A protein surface that mixes charged and nonpolar groups poses an awkward chemical problem. A binder must displace water from it, offer partners to the polar groups it covers, and fit closely over the rest. The site considered here lies on an HPr domain-containing protein from Bacillus taeanensis, where a helix bearing both acidic and basic side chains runs beside a strand. The binder is an antibody Fv. All structures and binding outcomes below are computational estimates, and none has been measured.

Target sequence: MELTTPCLMTKHFDHQKILKLVSKANQFDSYILIVLDQKLINAKSILSAAALNGITGQIRLRAKGTDSEQALETLKQICIEC

Starting antibody: VH: QVQLKESGPGLVAPSQSLSITCTVSGFSLTGSTVNWVRQPPGKGLEWLGMIYGNGDTRYNSALKSRLSISKDNSKSQVFLKMNSLHTDDTARYYCARSGNLDMAYWGQGTTLTVSS VL: DIQMTQSPASLSASVGETVTITCRASGNIRGYLAWYQQKQGKSPQLLVYYADELADGVPSRFSGSGSGTQYSLKINSLQPEDFGSYYCQHSLNFPRTFGGGTKLEIK

This is the structural model for those sequences.
Amino acid sequence: MELTTPCLMTKHFDHQKILKLVSKANQFDSYILIVLDQKLINAKSILSAAALNGITGQIRLRAKGTDSEQALETLKQICIEC
Amino acid sequence: QVQLKESGPGLVAPSQSLSITCTVSGFSLTGSTVNWVRQPPGKGLEWLGMIYGNGDTRYNSALKSRLSISKDNSKSQVFLKMNSLHTDDTARYYCARSGNLDMAYWGQGTTLTVSS
Amino acid sequence: DIQMTQSPASLSASVGETVTITCRASGNIRGYLAWYQQKQGKSPQLLVYYADELADGVPSRFSGSGSGTQYSLKINSLQPEDFGSYYCQHSLNFPRTFGGGTKLEIK
């Protein structure tokens, strides 16, 4: 089942937040994407996630797999951290 | 079709333990989160806790010391255990499946009365 | 923990009226708010999720709104089946908490 949740950030992604997000995403079996405008970012790839550097505003998290809800909950918390 | 059904003992004495079973159908517990919610007679809703598809749990902090949630994926059953019951634990107990972080599907609930 | 304050606690209205129920969070919940309807003797049913998204099968006379700490559920043109209790709940973090409820009664 594919689940999605929006999140509105109060601070932009920096290098440390991107590393934390990628690290946490890799703890889950689900396929996890970050939807930014019309761009799809693989949350498990540090190279792909580097595109998040400096990004603010609303993004969407999308996950498909057996642990998708727990994955979204964890990544949502990283997304909304100040 | 997604369905949840609670079953429990109905009446329990104070200081005893409660075990309520949520039997589910129409979805897999390995891919879904199940919540427990209770409602005392004539009062509002109180979230008790949840179990993720991978078995990780989260609990209401006020009740954490007395609660345990577990499941048996092969039997499609989720279990709520509560120790050291008080008369204040008298309520209708629901299980509910999450969807997009909200409780989209609810069981009919089962009533627990805690009385001497 | 985030506390949800719901108002009014009770409300009397006639069929055809428009009513609004409000919910205030003790901290910014970023739109992670759901509304539930509970008719007498029945299980709660999801009406709205993520502040303003209607759950499947919910009539368009229901609408949610709000951001930050302030949220509302509006019911246009009340129908007889709309009477009952309404609860908000946040899902920003843990624990999940419900508002105290609003009982909507027919006048």
């Amino acid at each position: 089942m594919e689940l999605t949740t929006p999140c509105l950030m109060t601070k932009h992604f920096d290098h440390q937040k991107i590393l934390k997000l990628v690290s946490k995403a890799n703890q889950f079996d689900s396929y996890i994407l970050i939807v930014l405008d019309q761009k799809l970012i693989n949350a498990k790839s540090i190279l792909s996630a580097a595109a998040l550097n400096g990004i603010t505003g609303q993004i969407r998290l999308r996950a498909k797999g057996t642990d998708s809800e727990q994955a979204l909950e964890t990544l949502k918390q990283i997304c909304i951290e100040c | 079709q997604v369905q949840l059904k609670e079953s429990g003992p109905g009446l329990v004495a104070p200081s005893q333990s409660l075990s309520i079973t949520c039997t589910v159908s129409g979805f897999s517990l390995t891919g879904s989160t199940v919540n427990w919610v209770r409602q005392p007679p004539g009062k509002g809703l109180e979230w008790l806790g949840m179990i993720y598809g991978n078995g990780d749990t989260r609990y209401n902090s006020a009740l954490k010391s007395r609660l345990s949630i577990s499941k048996d994926n092969s039997k499609s059953q989720v279990f709520l255990k509560m120790n050291s019951l008080h008369t204040d634990d008298t309520a209708r107990y629901y299980c509910a499946r999450s969807g997009n972080l909200d409780m989209a599907y609810w069981g009919q609930g089962t009533t627990l009365t805690v009385s001497s | 923990d985030i506390q949800m304050t719901q108002s009014p606690a009770s409300l009397s209205a006639s069929v055809g009226e428009t009513v609004t129920i409000t919910c205030r969070a003790s901290g910014n919940i970023r739109g992670y708010l759901a509304w539930y309807q509970q008719k007498q003797g029945k299980s709660p049913q999801l009406l709205v999720y993520y502040a303003d998204e209607l759950a499947d099968g919910v009539p368009s006379r229901f609408s949610g709104s709000g951001s930050g700490t302030q949220y509302s559920l509006k019911i246009n043109s009340l129908q007889p089946e709309d009477f009952g209790s309404y609860y908000c709940q946040h899902s920003l973090n843990f624990p999940r908490t419900f508002g105290g409820g609003t009982k909507l009664e027919i006048k």

Antibody residues are marked HC (heavy chain) or LC (light chain) and numbered sequentially along each chain, without a standard antibody scheme. Unmarked residues belong to the target. Each mutant is built on and compared with the reference, the best design so far. In the starting model, HC Tyr52 and HC Asn54 meet Gln70, LC Arg96 pairs with Glu73, and LC Tyr32 lies between Pro6 and Lys76.

## HC Thr33 to Val and HC Asp56 to Leu

With HC Thr33 changed to Val and HC Asp56 to Leu, the predicted hold on the target is looser than that of the reference. The original residues, in CDR-H1 and CDR-H2, only graze Glu69 and Gln70, respectively. Both replacements put hydrocarbon near a polar stretch of helix, which may be unfavorable. However, the mutant cannot be placed reliably on the target, and neither change can be blamed alone.

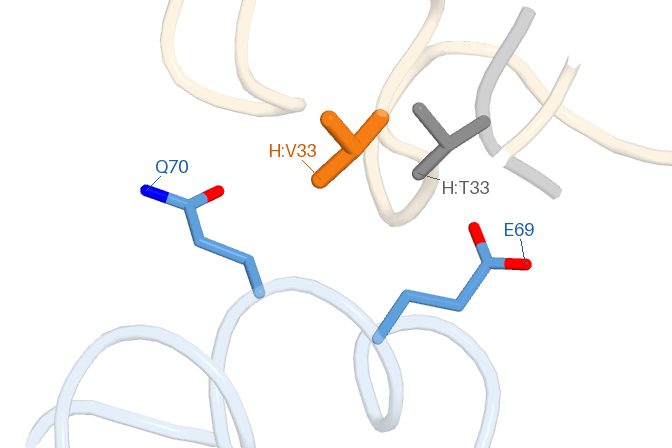
HC Thr33 to Val near target Glu69 and Gln70, with the old side chain gray, the new one orange and target residues blue. Throughout, dashed lines are the polar contacts of just the one model drawn; the text counts only contacts that most of the models share.

## HC Asp56 to Gly

When HC Asp56 becomes Gly, the predicted affinity moves sharply upward. The aspartate only brushes Gln70, and glycine makes no lasting contact, so the gains lie elsewhere. HC Asn54 now rests against Thr66 and forms a backbone-to-backbone hydrogen bond with it, and HC Tyr52 reaches Glu69, although LC Leu92 leaves Ile80. Glycine's small size and flexible backbone probably let CDR-H2 settle closer to the target. This mutant becomes the reference.

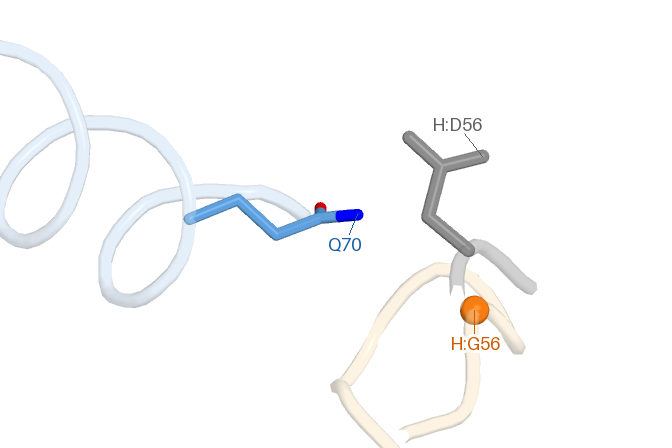
HC Asp56 to Gly, shown with target Gln70.

## LC Asn93 to Gln

Changing LC Asn93 to Gln is a predicted regression from the reference. The change lengthens an amide side chain in CDR-L3 by one methylene group. Neither residue keeps hold of the target, so the contacts do not explain the result. The asparagine stays.

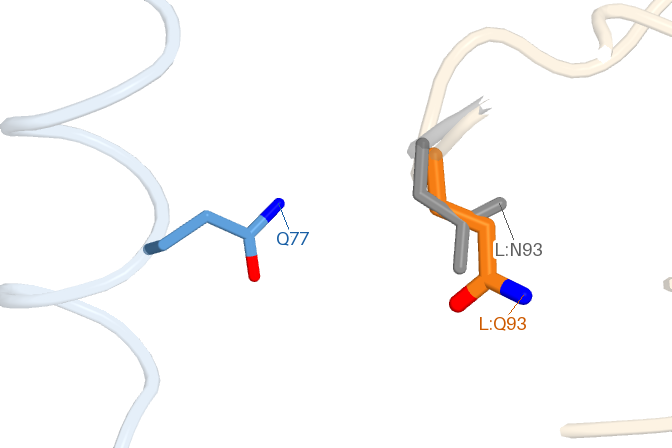
LC Asn93 to Gln, shown with target Gln77.

## HC Tyr52 to Phe

In the HC Tyr52 to Phe mutant, predicted binding is greatly diminished. Both rings lie against Glu69 and Gln70, so these contacts give no reason for the loss. Since only the hydroxyl is removed, a reasonable inference is that a polar tip suits these polar surroundings. Tyrosine is retained.

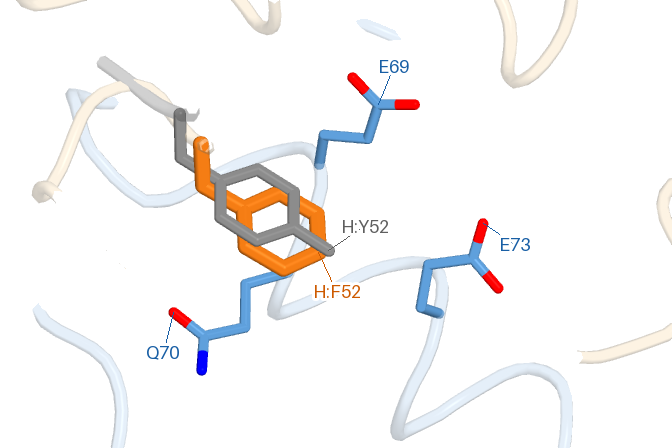
HC Tyr52 to Phe beside target Glu69, Gln70 and Glu73.

## LC Tyr32 to Phe

After LC Tyr32 is changed to Phe, the modelled interface is plausibly less stable. This CDR-L1 tyrosine leans against Lys76 while its hydroxyl hydrogen-bonds to the backbone of Pro6. Phenylalanine keeps the lysine contact but cannot make the bond, and HC Asn100 also loses touch with Thr4. The position appears to benefit from a ring that can bond to the strand. The change is discarded.

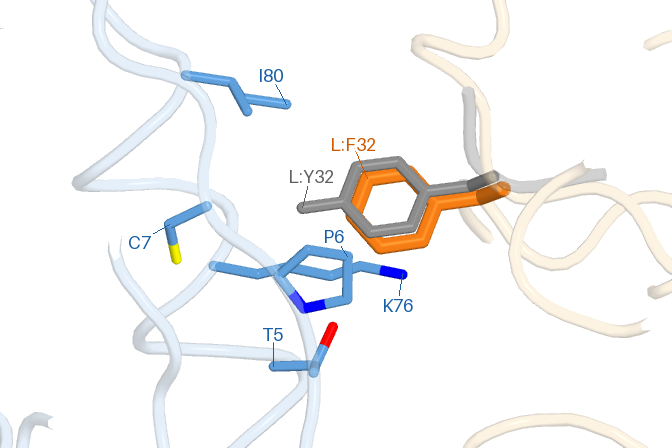
LC Tyr32 to Phe among target Thr5, Pro6, Cys7, Lys76 and Ile80.

## HC Tyr52 to His

With HC Tyr52 changed to His, the predicted hold is much looser. Histidine still meets Glu69 and Gln70, and again the contacts leave the loss unexplained. Taken with the phenylalanine result, this suggests that neither a ring nor polarity is sufficient, and that the reach of the tyrosine hydroxyl matters. The reference stands.

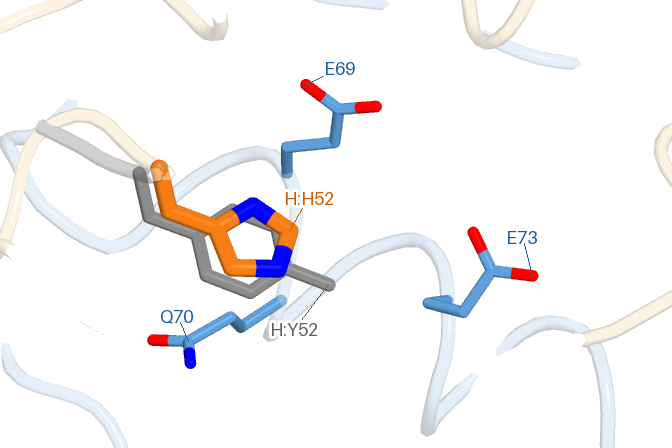
HC Tyr52 to His beside target Glu69, Gln70 and Glu73.

## HC Gly99 to Tyr and LC Tyr32 to Phe

Combining HC Gly99 to Tyr with LC Tyr32 to Phe moves the predicted affinity far downward. The CDR-H3 glycine skims Leu3, whereas the tyrosine finds no stable partner. The bond from LC position 32 to Pro6 disappears again. LC Leu92 regains Ile80, but HC Asn54, HC Ser98 and HC Asn100 lose contacts with Thr66, Glu69 and Thr4, respectively. Because the phenylalanine alone costs less, the bulky HC Tyr99 probably adds to the damage. Neither change is kept.

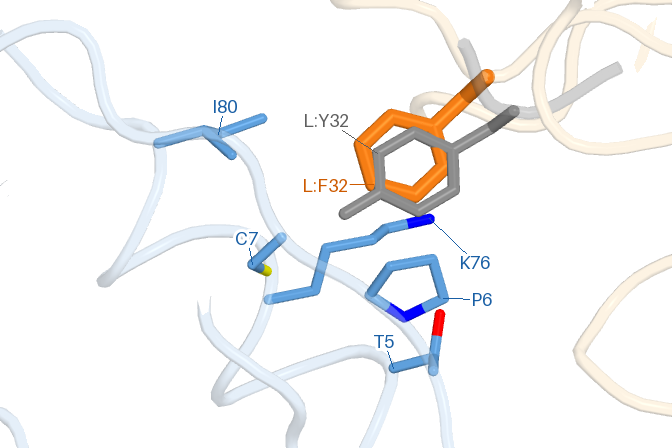
LC Tyr32 to Phe, one change of this pair, among target Thr5, Pro6, Cys7, Lys76 and Ile80.

## LC Arg96 to Gly

Changing LC Arg96 to Gly is a large predicted regression. In the reference, this CDR-L3 arginine forms salt bridges with Glu69 and Glu73, which sit one helical turn apart. It also lies near the like-charged Lys76, but any relief from that repulsion seems outweighed by leaving the acids without their partner. No dependable model of the mutant complex emerges, and arginine stays.

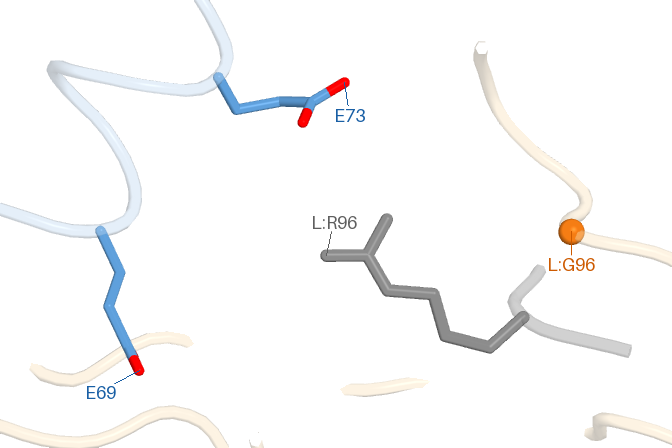
LC Arg96 to Gly opposite target Glu69 and Glu73.

## HC Thr33 to Leu

In the HC Thr33 to Leu mutant, predicted binding is strongly diminished. In the reference, threonine touches and hydrogen-bonds to Glu69. Leucine bonds to it through the backbone and extends to Glu73, and HC Arg97 gains a salt bridge with Glu69. Meanwhile, HC Tyr52 loses Glu69 and HC Asn54 loses Thr66, undoing the gains that came with HC Gly56. The larger, nonpolar side chain appears to shift the fit of CDR-H2, and it is not adopted.

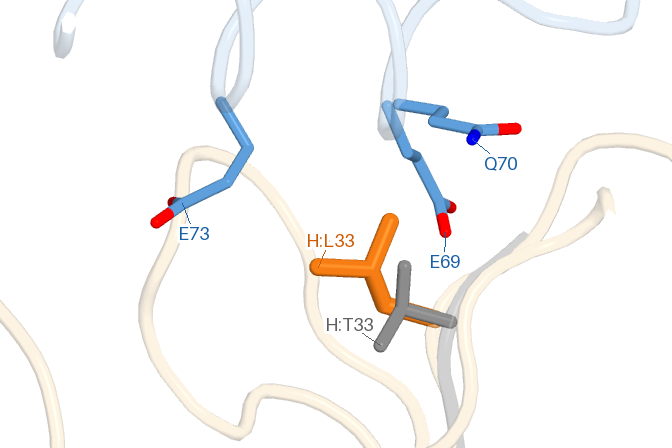
HC Thr33 to Leu near target Glu69, Gln70 and Glu73, with the old binder laid onto the new pose.

## LC Tyr32 to Met and LC Tyr50 to Lys

After LC Tyr32 becomes Met and LC Tyr50 becomes Lys, the modelled interface is plausibly far less stable. Both tyrosines engage Pro6, the first by hydrogen bonding and the second, from CDR-L2, by direct packing. Flexible chains may replace these flat rings poorly, but the mutant's position is too uncertain to show its contacts, and the effects cannot be separated. Both tyrosines remain.

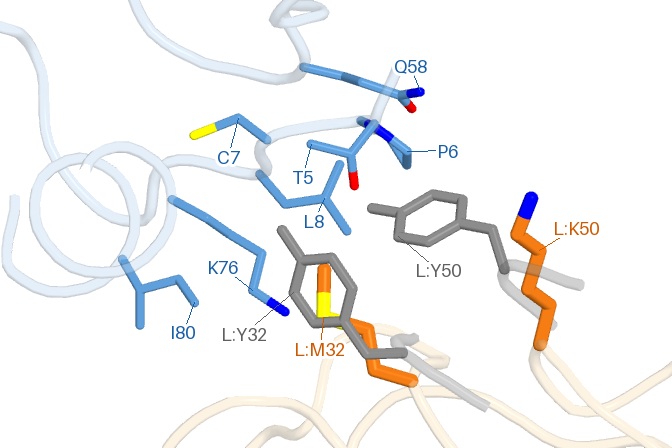
LC Tyr32 to Met and LC Tyr50 to Lys near target Thr5, Pro6, Cys7, Leu8, Gln58, Lys76 and Ile80.

## HC Asn54 to Thr and LC Tyr32 to Leu

With HC Asn54 changed to Thr and LC Tyr32 to Leu, the predicted hold is much looser. Threonine keeps the hydrogen bond to Gln70 but trades Thr66 for contact with Asp67. Leucine touches Pro6 and Lys76 without bonding to the strand. Also lost are the salt bridge from LC Arg96 to Glu69, the bond from LC Arg30 to the Ile80 backbone, and the contact of HC Asn100 with Thr4. The losses span both chains and cannot be assigned to one change. The reference stands.

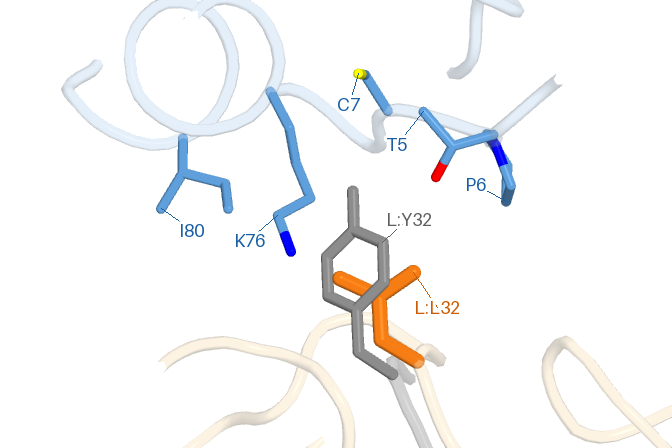
LC Tyr32 to Leu, one change of this pair, among target Thr5, Pro6, Cys7, Lys76 and Ile80.

## HC Gly31 to Asp and LC Tyr32 to Trp

When HC Gly31 becomes Asp and LC Tyr32 becomes Trp, the predicted affinity moves upward. The CDR-H1 glycine only grazes Met1 and Gly65, whereas aspartate hydrogen-bonds to the Met1 backbone. Tryptophan exchanges the bond to Pro6 for one to Thr5, and its broader ring covers Cys7 and Ile80 as well as Lys76. Either change could account for the gain. Both enter the new reference.

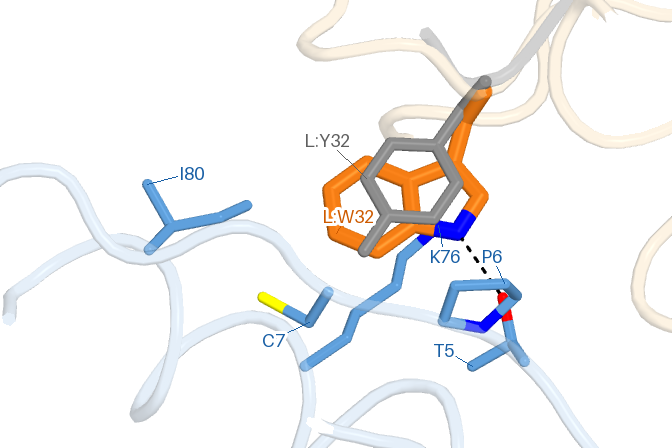
LC Tyr32 to Trp, one change of this pair, among target Thr5, Pro6, Cys7, Lys76 and Ile80.

## LC Leu92 to Trp and LC Phe94 to Tyr

Changing LC Leu92 to Trp and LC Phe94 to Tyr is a predicted regression. Tryptophan spreads over Lys76, Gln77 and Ile80, and tyrosine adds a hydrogen bond to Glu73, which phenylalanine only touches. However, the backbone of LC position 92 loses its bond to Gln77 while keeping that to Lys76. This may matter, but the contacts, which mostly look favorable, do not clearly explain the result. Neither change is kept.

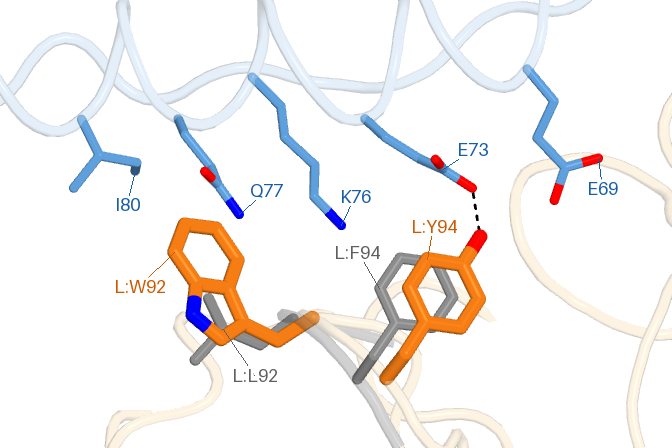
LC Leu92 to Trp and LC Phe94 to Tyr along target Glu69, Glu73, Lys76, Gln77 and Ile80.

## LC Arg30 to Tyr

In the LC Arg30 to Tyr mutant, predicted binding is enhanced. The CDR-L1 arginine touches Ile80 and hydrogen-bonds to the Leu8 backbone. Tyrosine gives up that bond and lies against both Thr10 and Ile80. A rigid ring probably covers this uncharged patch better than a flexible, charged chain does. This mutant becomes the reference.

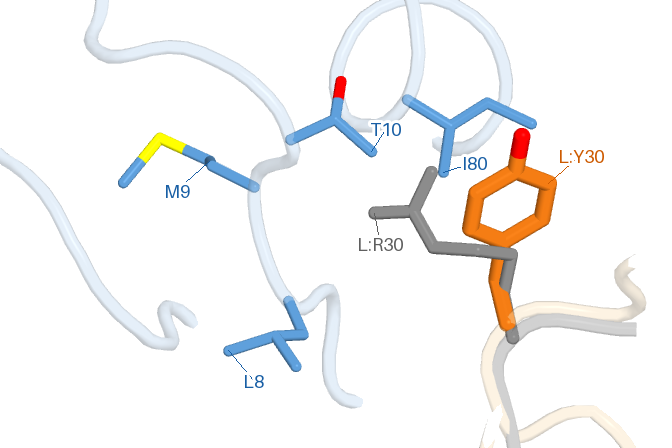
LC Arg30 to Tyr near target Leu8, Met9, Thr10 and Ile80.

## LC Trp32 to Tyr

After LC Trp32 is returned to Tyr, the modelled interface is plausibly less stable. Tyrosine recovers the bond to Pro6 and still meets Lys76, but gives up Thr5, Cys7 and Ile80. This reversal isolates the tryptophan's contribution, which likely comes from its wider coverage, though it leaves the value of HC Asp31 unknown. Tryptophan is retained.

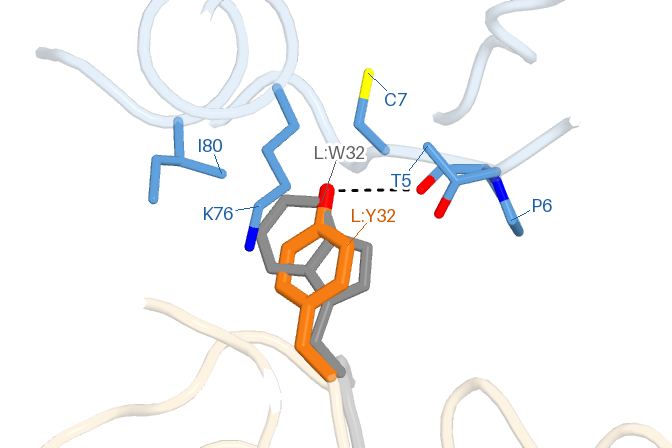
LC Trp32 to Tyr among target Thr5, Pro6, Cys7, Lys76 and Ile80.

## LC Tyr30 to Pro

With LC Tyr30 changed to Pro, the predicted hold is looser. Proline loses Thr10 and scarcely reaches Ile80. Removing the original arginine's charge thus seems insufficient, and the side chain apparently has to extend over the patch. Tyrosine stays.

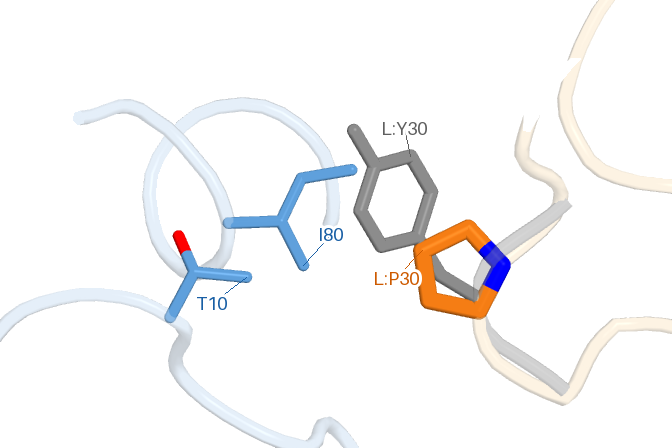
LC Tyr30 to Pro near target Thr10 and Ile80.

## HC Arg97 to Lys

When HC Arg97 becomes Lys, the predicted affinity hardly moves. The CDR-H3 arginine rests against Met1, while lysine only brushes it, and HC Asp31 moves into closer contact with that residue. The charge is conserved, and the small shifts in packing may offset each other. With no clear gain, the reference keeps arginine.

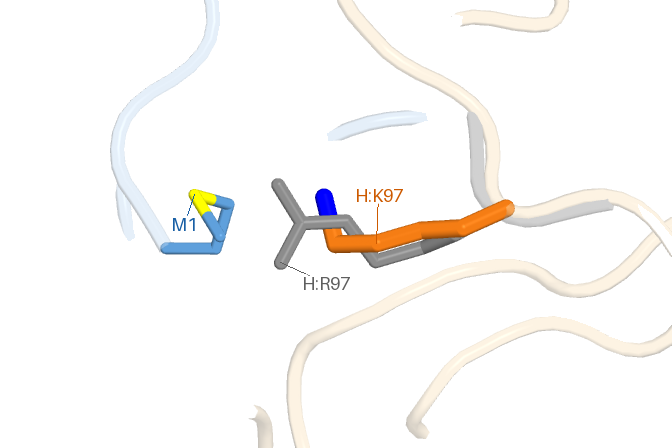
HC Arg97 to Lys beside target Met1.

## LC Trp32 to Glu

Changing LC Trp32 to Glu is a large predicted regression. Glutamate forms a salt bridge with Lys76 but abandons Thr5, Cys7 and Ile80. The backbones of LC Ser91 and LC Leu92 lose their bonds to Lys76, and HC Leu101 leaves Thr5. The new charge pair may draw the lysine away from its other partners, and it seems a poor exchange for the ring. The change is discarded.

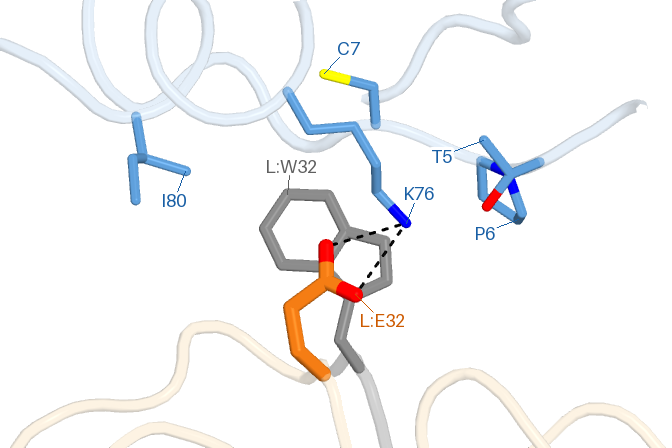
LC Trp32 to Glu among target Thr5, Pro6, Cys7, Lys76 and Ile80.

## What the site asks of a binder

The best design carries HC Gly31 to Asp, HC Asp56 to Gly, LC Arg30 to Tyr and LC Tyr32 to Trp. Its interface is modelled with confidence, and it is predicted to bind far better than the starting antibody.

Final antibody: VH: QVQLKESGPGLVAPSQSLSITCTVSGFSLTDSTVNWVRQPPGKGLEWLGMIYGNGGTRYNSALKSRLSISKDNSKSQVFLKMNSLHTDDTARYYCARSGNLDMAYWGQGTTLTVSS VL: DIQMTQSPASLSASVGETVTITCRASGNIYGWLAWYQQKQGKSPQLLVYYADELADGVPSRFSGSGSGTQYSLKINSLQPEDFGSYYCQHSLNFPRTFGGGTKLEIK

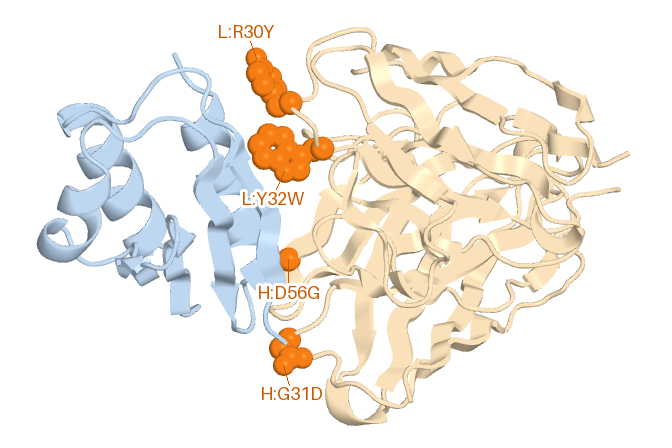
The final complex, with the target pale blue, the binder pale orange and side chains that differ from the start as orange spheres.

At Glu69 and Glu73, the predictions favor a positive charge at LC position 96, supported by a small hydroxyl side chain at HC position 33 and tyrosine at HC position 52. In the final model that tyrosine hydrogen-bonds to Glu73, which may explain why its substitutes fare poorly. Glycine is favored at HC position 56, apparently allowing HC Asn54 to reach Thr66 as well as Gln70.

Where strand and helix meet, the predictions favor large aromatic residues: tryptophan at LC position 32, bonding to Thr5 and covering Cys7, Lys76 and Ile80, and tyrosine at LC position 30, over Thr10 and Ile80. They also favor keeping the CDR-L3 backbone bonded to Lys76 and Gln77, whereas HC position 97 accepts either arginine or lysine.

The changes to avoid, by these predictions, are removing the charge of LC Arg96, replacing HC Tyr52 with a shorter ring, adding bulk at HC position 33 or probably 99, and trading the ring at LC position 32 for an acid. A new contact appears worthwhile only when the surrounding fit survives it.